Side-chain swaps in a nanobody designed against RsfS

The target is ribosomal silencing factor RsfS from unclassified Gammaproteobacteria: MNKKLNNLIKKNLEEVKAIDTKILDLSKIDAFTEQLIVTTGTSKPHISAISKKITEELKKNKIKVYGFEGRGSKDWVLIDLGEVVLNIMSSSARELYDLESLWDPNL

The starting binder is a 121-residue nanobody: DVQLQESGGGSVQAGGSLTLSCTASGLLSRYSIMGWYRQAPGKERELIATINSYGNTKYKDSVQGRFIITRDNTGDNTKSTVTLQMNRLKPEDTAVYYCNTVGPGNTGGTWGQGTRVTVSS

Computed backbone of the complex, before any changes:
Amino acid sequence: MNKKLNNLIKKNLEEVKAIDTKILDLSKIDAFTEQLIVTTGTSKPHISAISKKITEELKKNKIKVYGFEGRGSKDWVLIDLGEVVLNIMSSSARELYDLESLWDPNL
Amino acid sequence: DVQLQESGGGSVQAGGSLTLSCTASGLLSRYSIMGWYRQAPGKERELIATINSYGNTKYKDSVQGRFIITRDNTGDNTKSTVTLQMNRLKPEDTAVYYCNTVGPGNTGGTWGQGTRVTVSS
Repeated sequence: MNKKLNNLIKKNLEEVKAIDTKILDLSKIDAFTEQLIVTTGTSKPHISAISKKITEELKKNKIKVYGFEGRGSKDWVLIDLGEVVLNIMSSSARELYDLESLWDPNL
Repeated sequence: DVQLQESGGGSVQAGGSLTLSCTASGLLSRYSIMGWYRQAPGKERELIATINSYGNTKYKDSVQGRFIITRDNTGDNTKSTVTLQMNRLKPEDTAVYYCNTVGPGNTGGTWGQGTRVTVSS
């Protein structure tokens, strides 16, 4: 688990007022990433602001972004950092697709 | 554009089995979720099973243990097939079954036309 990357992401999500951030540790299963982070934005502009803040801070810290899906979406933006995959979602999309349950190793 | 083609619906007696299939053609995100919904007459559409591109599944309690969802993707994610094996069918499973795929930037999803399943007592 990369504590430095996690702390950077958590700090910056708090600064842009992302809501209900959850971190799922996938390191003990053979998953596509080590961690899944899910957080909530309240609107399309808020989701855009969250994704902009995160990508700017990653660039400042020279952290490679492997993928960026859903740019401009009002419901679901995904940023792939390799060891971490960050999901920025509306509350409605988060409830409907329930990524936390889908990836929970205890289910 | 992603296109969905569904098959496998029909009529069966209670206790029987049916297999539904859905083929998604077109480029899907490797983070896409495919799933099955159903809508019985006079009822709201309900999500019954989902599967991500890595094979992780989730089931509604009413079908857990009886239905099995599986997914097979091409290596470049241009074709994905999702199968719903429905076992020990009950009359309350009678519904139109819909396939759906969603992903980052496509949360409204793409829907199939639906396939009718009728379970007689």

Numbering is sequential along each chain. The site spans target strand residues Glu69, Trp76 and Leu78, helical residues Tyr97, Leu102 and Trp103, and nearby loops. Initially, the binder's CDR1 loop meets target Phe32 and Asp80, CDR2 covers Leu102 and Trp103, and CDR3 lies along Trp76. All structures and binding outcomes are computed, not measured. Each variant is compared with its parent, the best design so far.

According to the prediction, p.Asn52Met + p.Asn56Gly + p.Pro104Met makes the binder far worse at holding the target. In the parent, Asn52 rests on target Leu102 and Trp103, Asn56 grazes them, and Pro104 sits against target Glu69, Trp76 and Leu78. The variant cannot be placed reliably, so its contacts are unknown.

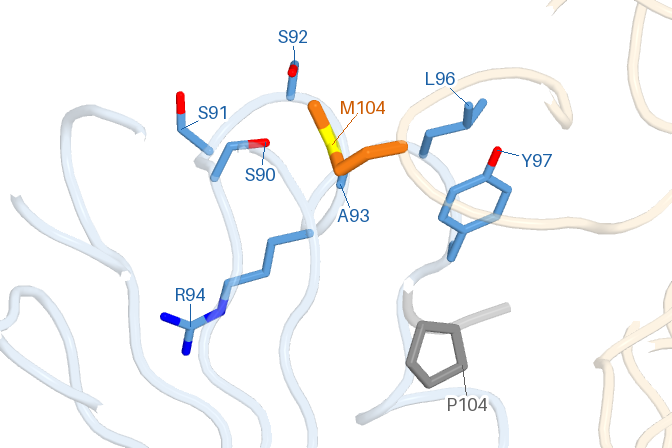
The p.Pro104Met swap is overlaid on the parent's pose near target Leu96 and Tyr97, with the old side chain gray, the new orange and target residues blue. These views use one predicted model apiece and draw its polar contacts as dashes; only those that persist from model to model count as bonds in the text.

The binder with p.Tyr54Gln + p.Lys58Asn + p.Pro104Asp should bind far less avidly than the parent. It gives up an aromatic ring against target Phe32 and Trp103 and a salt bridge to target Asp98. No dependable pose emerges, but binder Asp104 might repel target Glu69.

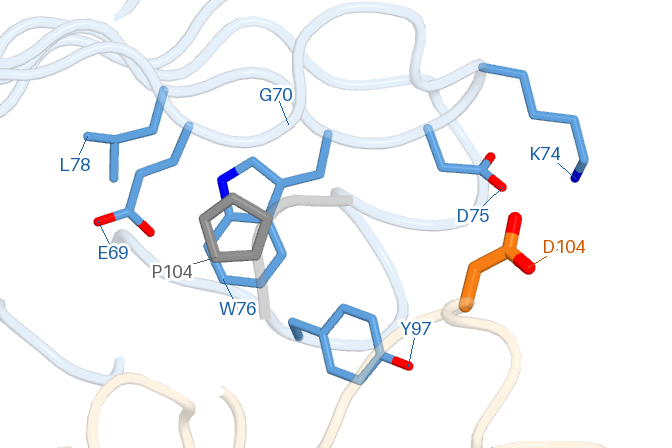
The p.Pro104Asp swap is overlaid on the parent's pose near target Glu69, Trp76 and Leu78.

Variant p.Ser29Pro + p.Asn52Leu + p.Thr107Ser is predicted to be affinity-reducing. Binder position 29 still lacks a steady contact, Leu52 keeps target Leu102 and Trp103, and binder Ser107 hydrogen-bonds to target Asp75 and Tyr97. The cost may be indirect: binder Tyr31 and Ile33 lose their respective packing against target Glu69 and Leu102.

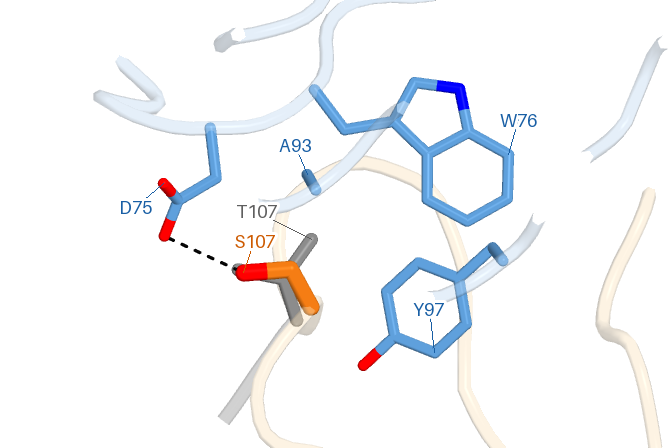
The p.Thr107Ser swap appears with target Asp75 and Tyr97.

The p.Tyr54Phe + p.Pro104Phe + p.Thr107Val combination greatly reduces predicted affinity. It removes hydroxyls from binder residues touching target Phe32 and Trp103 (position 54) and Asp75 and Tyr97 (position 107), and replaces the compact proline with a bulky ring. Crowding is plausible, but there is no trustworthy pose to confirm it.

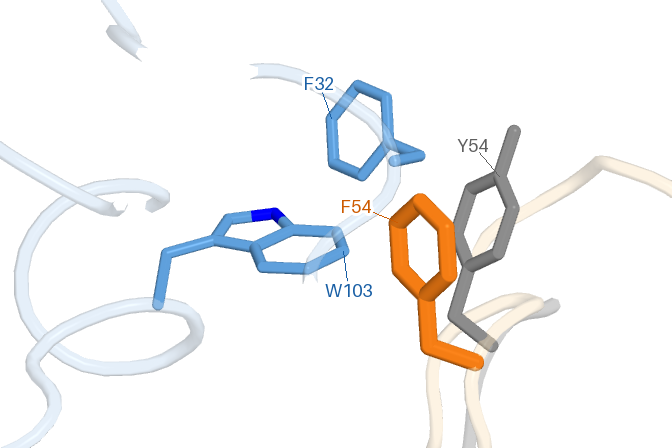
The p.Tyr54Phe swap is overlaid on the parent's pose beside target Phe32 and Trp103.

With p.Tyr31Ile + p.Lys58Ile, the binder is predicted to hold the target better, and it becomes the parent. Binder Ile31 keeps only target Phe32, surrendering contacts that include a hydrogen bond to Asp80. Binder Ile58 trades the salt bridge for packing against target Asp98, Ser101 and Leu102, while binder Thr50 also gains that leucine. Better burial of this helix may outweigh the lost polar bonds.

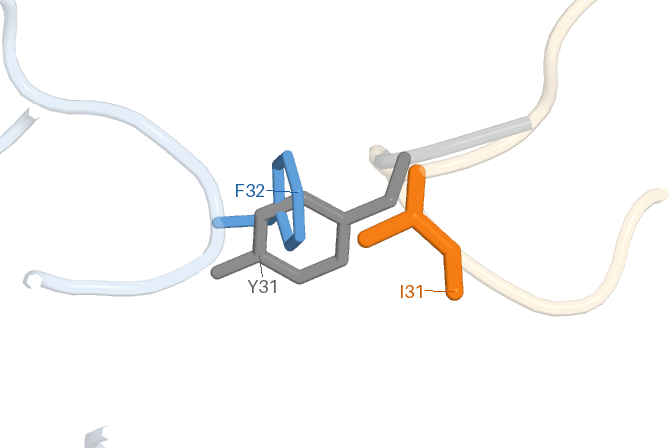
The p.Tyr31Ile swap appears beside target Phe32, with the old binder overlaid on the new pose.

The binder carrying p.Asn52Leu + p.Asn56Tyr + p.Gly105Pro should bind much less avidly. Both parent asparagines hydrogen-bond to the backbone of target Leu102, whereas binder Gly105 has no steady contact. Losing those amides or constraining CDR3 with proline could matter, although the variant's placement is too uncertain to tell.

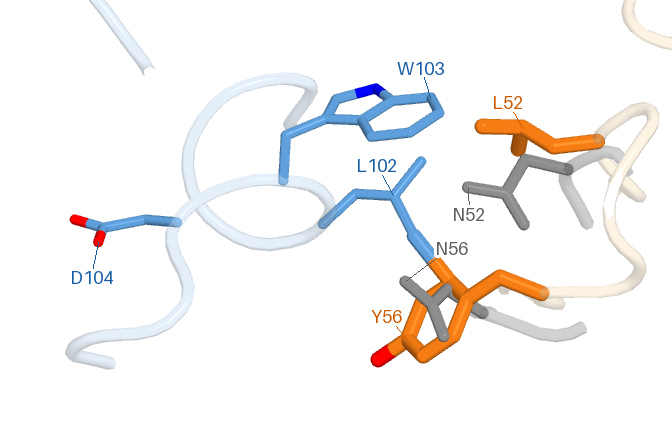
The p.Asn52Leu + p.Asn56Tyr swaps appear with target Leu102 and Trp103.

Variant p.Asn56Gly + p.Thr57Ala + p.Gly103Ser is computed to be affinity-enhancing and is carried forward. Binder Gly56 loses the hydrogen bond to target Leu102, so that bond appears dispensable. Binder positions 57 and 103 still only brush the target. The gain may arise in CDR1, where Ser29 now hydrogen-bonds to target Glu69 and binder Ile31 reaches target Leu36 and Trp76, although some packing on the target's helical residues is lost.

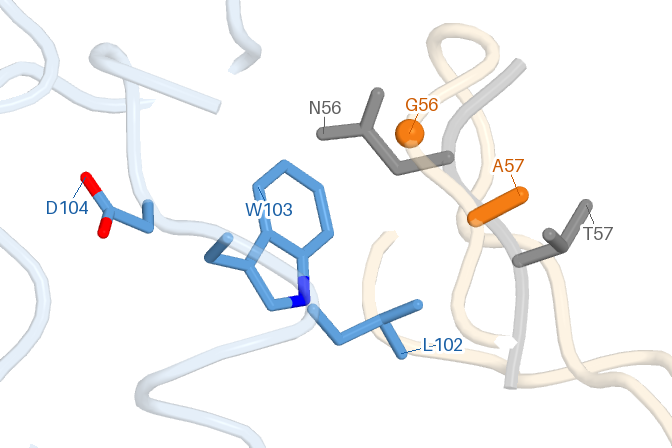
The p.Asn56Gly + p.Thr57Ala swaps appear with target Leu102 and Trp103.

The p.Ile31Lys + p.Ile51Val + p.Gly56Arg combination reduces modelled affinity. Binder Lys31 forms salt bridges with target Glu69 and Asp80 but loses Leu36, Trp76 and Trp103. Binder Val51 makes no lasting contact, and Arg56 bonds to the backbone of target Asp104 and Leu107. The new polar contacts apparently fail to repay the lost hydrophobic packing.

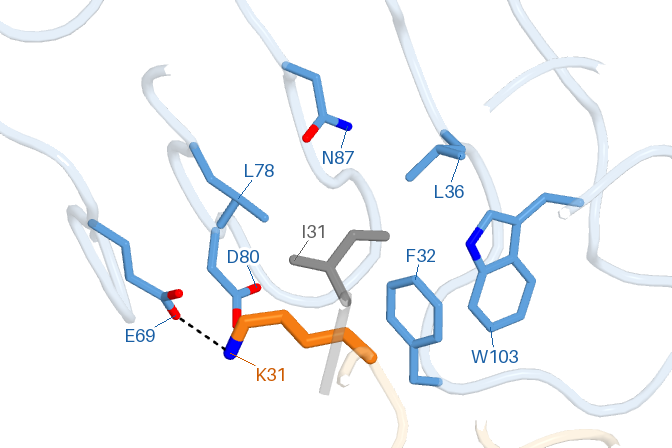
The p.Ile31Lys swap appears with target Phe32, Glu69, Leu78 and Asp80.

According to the prediction, p.Ser29Ile + p.Tyr54Asn greatly weakens the binder's hold. Binder position 29 loses its hydrogen bond to target Glu69. Binder Asn54 bonds to the backbone of target Ile29 and Asp30, replacing the tyrosine's packing on target Ile29 and Trp103. Either loss could be responsible.

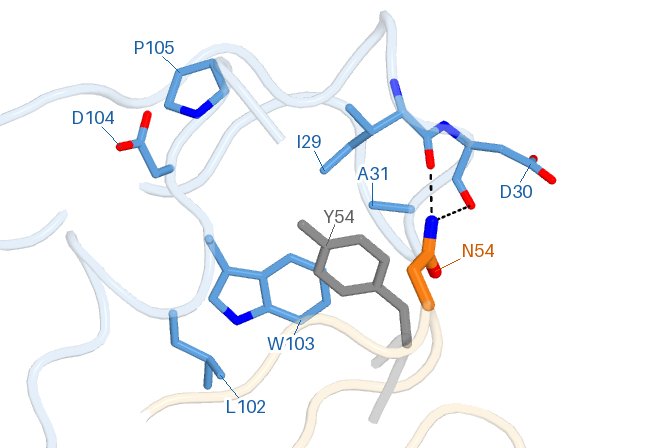
The p.Tyr54Asn swap appears with target Ile29, Asp30 and Trp103.

The binder with p.Asn52Glu + p.Tyr54Met + p.Pro104Trp should bind far less avidly than the parent. It introduces charge at a position facing target Leu102 and Trp103, removes a ring beside target Ile29, and adds bulk where proline meets target Trp76. Without a credible pose, these remain only candidate causes.

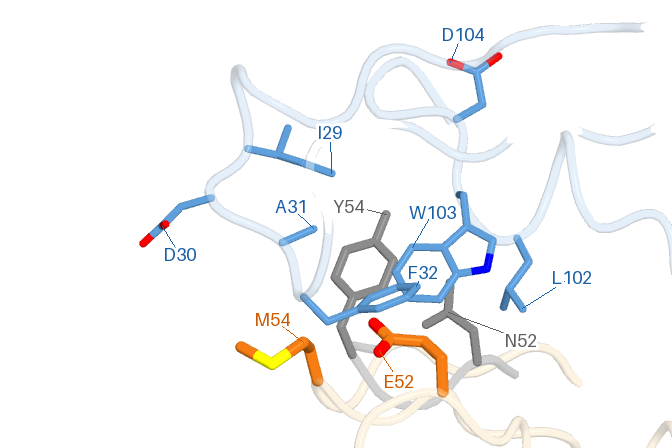
The p.Asn52Glu + p.Tyr54Met swaps appear with target Ile29, Leu102 and Trp103.

Variant p.Asn52Val + p.Tyr54Trp + p.Gly108Asp is predicted to be affinity-enhancing and becomes the parent. Binder Val52 stays against target Leu102 and Trp103 but drops the hydrogen bond to the Leu102 backbone. Binder Trp54 now bonds to that backbone, retains target Ile29 and Trp103, and adds Asp104 and Pro105. Binder Asp108 has no stable partner. The larger ring plausibly helps, though no variant isolates it.

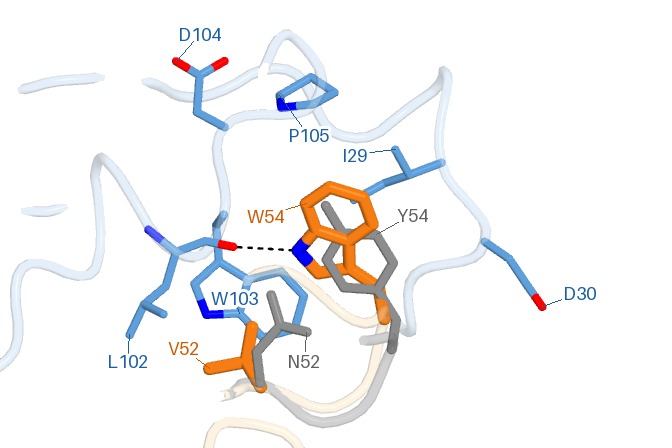
The p.Asn52Val + p.Tyr54Trp swaps appear with target Ile29, Leu102, Trp103 and Pro105.

The p.Thr50Phe + p.Ile58Arg + p.Ser103Met combination sharply reduces predicted affinity. Binder Phe50 reaches target Tyr97 and Leu102, binder Arg58 hydrogen-bonds to target Ser101 but leaves Asp98, and binder Met103 remains peripheral. The added bulk may displace CDR2, since Val52 loses target Trp103 and binder Trp54 loses its hydrogen bond.

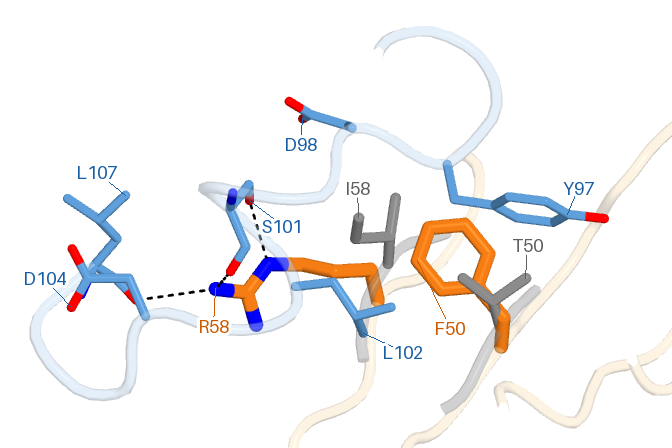
The p.Thr50Phe + p.Ile58Arg swaps appear with target Tyr97, Ser101 and Leu102.

With p.Ser29Ala + p.Ile33Thr + p.Pro104Ile, the binder is expected to hold the target far less well. Alanine cannot keep the side-chain hydrogen bond to target Glu69, and threonine is smaller and more polar than the isoleucine nestled against target Trp76, Tyr97, Leu99 and Leu102. CDR3 also loses its rigid proline. The new contacts cannot be assigned reliably.

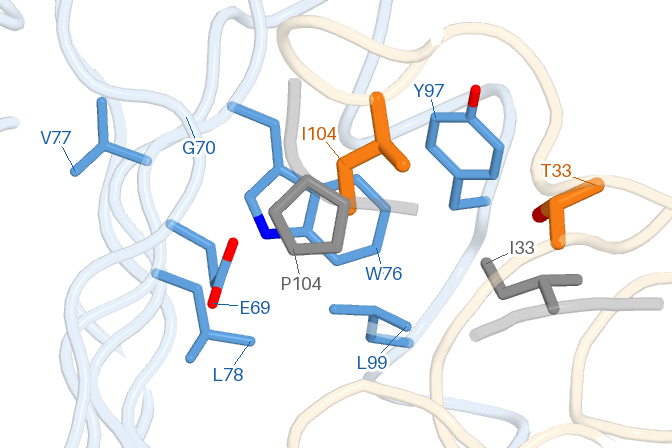
The p.Ile33Thr + p.Pro104Ile swaps appear with target Glu69, Trp76 and Tyr97.

The binder carrying p.Arg30His + p.Ile31Leu should bind much less avidly. Binder His30 still touches target Phe32, and binder Leu31 retains target Phe32, Leu36, Trp76, Leu78 and Trp103. These unchanged contacts do not explain the loss.

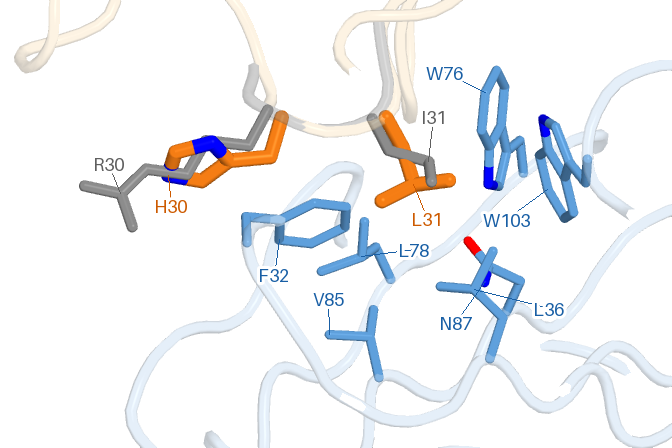
The p.Arg30His + p.Ile31Leu swaps appear with target Phe32, Leu36 and Trp76.

Variant p.Arg30Gln + p.Val52Ile + p.Ile58Val is computed to be strongly affinity-reducing. Binder positions 30 and 52 keep their partners, but the shorter Val58 loses target Asp98. Binder Ile31 also loses target Leu36, and binder Trp54 its hydrogen bond. As in the preceding variant, removing binder Arg30 might weaken attraction to this acidic site.

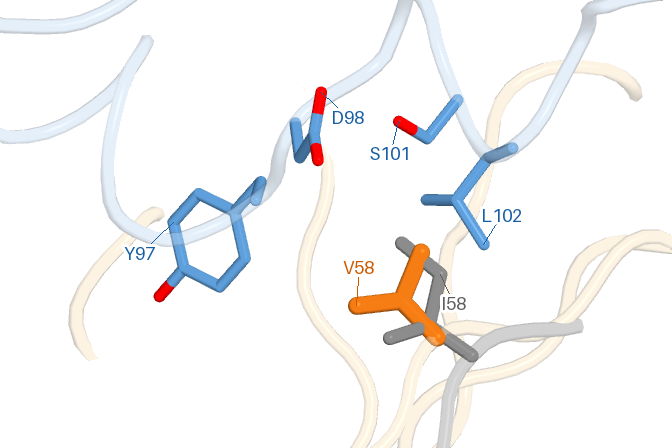
The p.Ile58Val swap appears with target Asp98, Ser101 and Leu102.

The p.Val52Asp + p.Ile58Tyr + p.Pro104Ala combination greatly reduces modelled affinity. Binder Asp52 loses target Trp103, binder Tyr58 only skims target Leu102, and binder Ala104 no longer reaches target Leu78. Thinner packing at all three positions probably outweighs the contacts gained elsewhere.

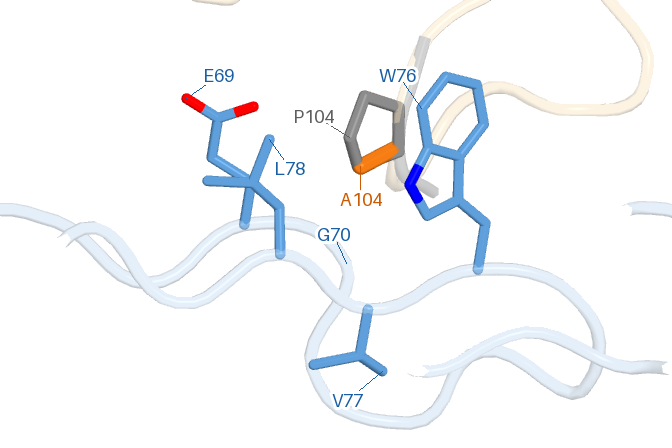
The p.Pro104Ala swap appears with target Glu69, Trp76 and Leu78.

The best design overall carries p.Tyr31Ile + p.Asn52Val + p.Tyr54Trp + p.Asn56Gly + p.Thr57Ala + p.Lys58Ile + p.Gly103Ser + p.Gly108Asp. It has a confidently modelled interface and is predicted to bind far better than the starting nanobody.

Its sequence is: DVQLQESGGGSVQAGGSLTLSCTASGLLSRISIMGWYRQAPGKERELIATIVSWGGAIYKDSVQGRFIITRDNTGDNTKSTVTLQMNRLKPEDTAVYYCNTVSPGNTDGTWGQGTRVTVSS

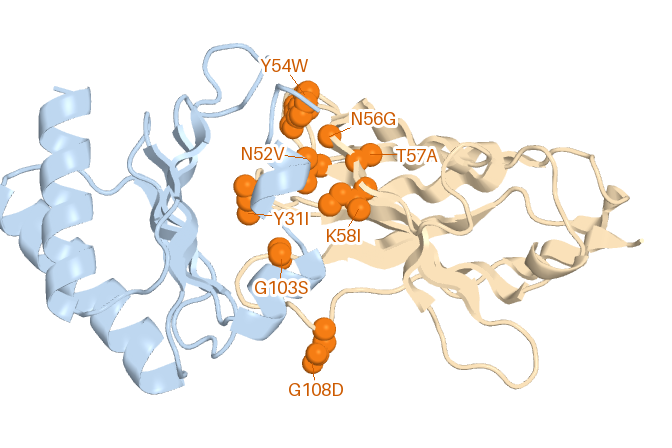
The final complex shows the target in pale blue, the binder in pale orange and the changed side chains as orange spheres.

The predictions favor closely fitted hydrophobic side chains, although swaps are always tested in groups and individual preferences are therefore inferred. In the binder's CDR1, Ile31 covers the patch around target Phe32 and Leu78, while binder Ile33 bridges target Trp76 and Leu102. In CDR2, they favor compact, branched Val52 and Ile58 against target Leu102, and a large aromatic hydrogen-bond donor, Trp54, beside target Trp103. In CDR3, Pro104 rests on the target's strands. Polar anchors complete the interface: binder Ser29 bonds to target Glu69, binder Thr107 to target Asp75, and the binder's Gly105 backbone to that of target Trp76.

The predictions argue against replacing binder Pro104, since every variant that does so fares far worse. They also disfavor designs that remove Ser29 or Arg30 from the binder, place charge at its positions 31 or 52, shrink position 54, or add bulk at positions 50 and 58. Extra salt bridges and hydrogen bonds appear to be poor compensation for disturbed hydrophobic packing.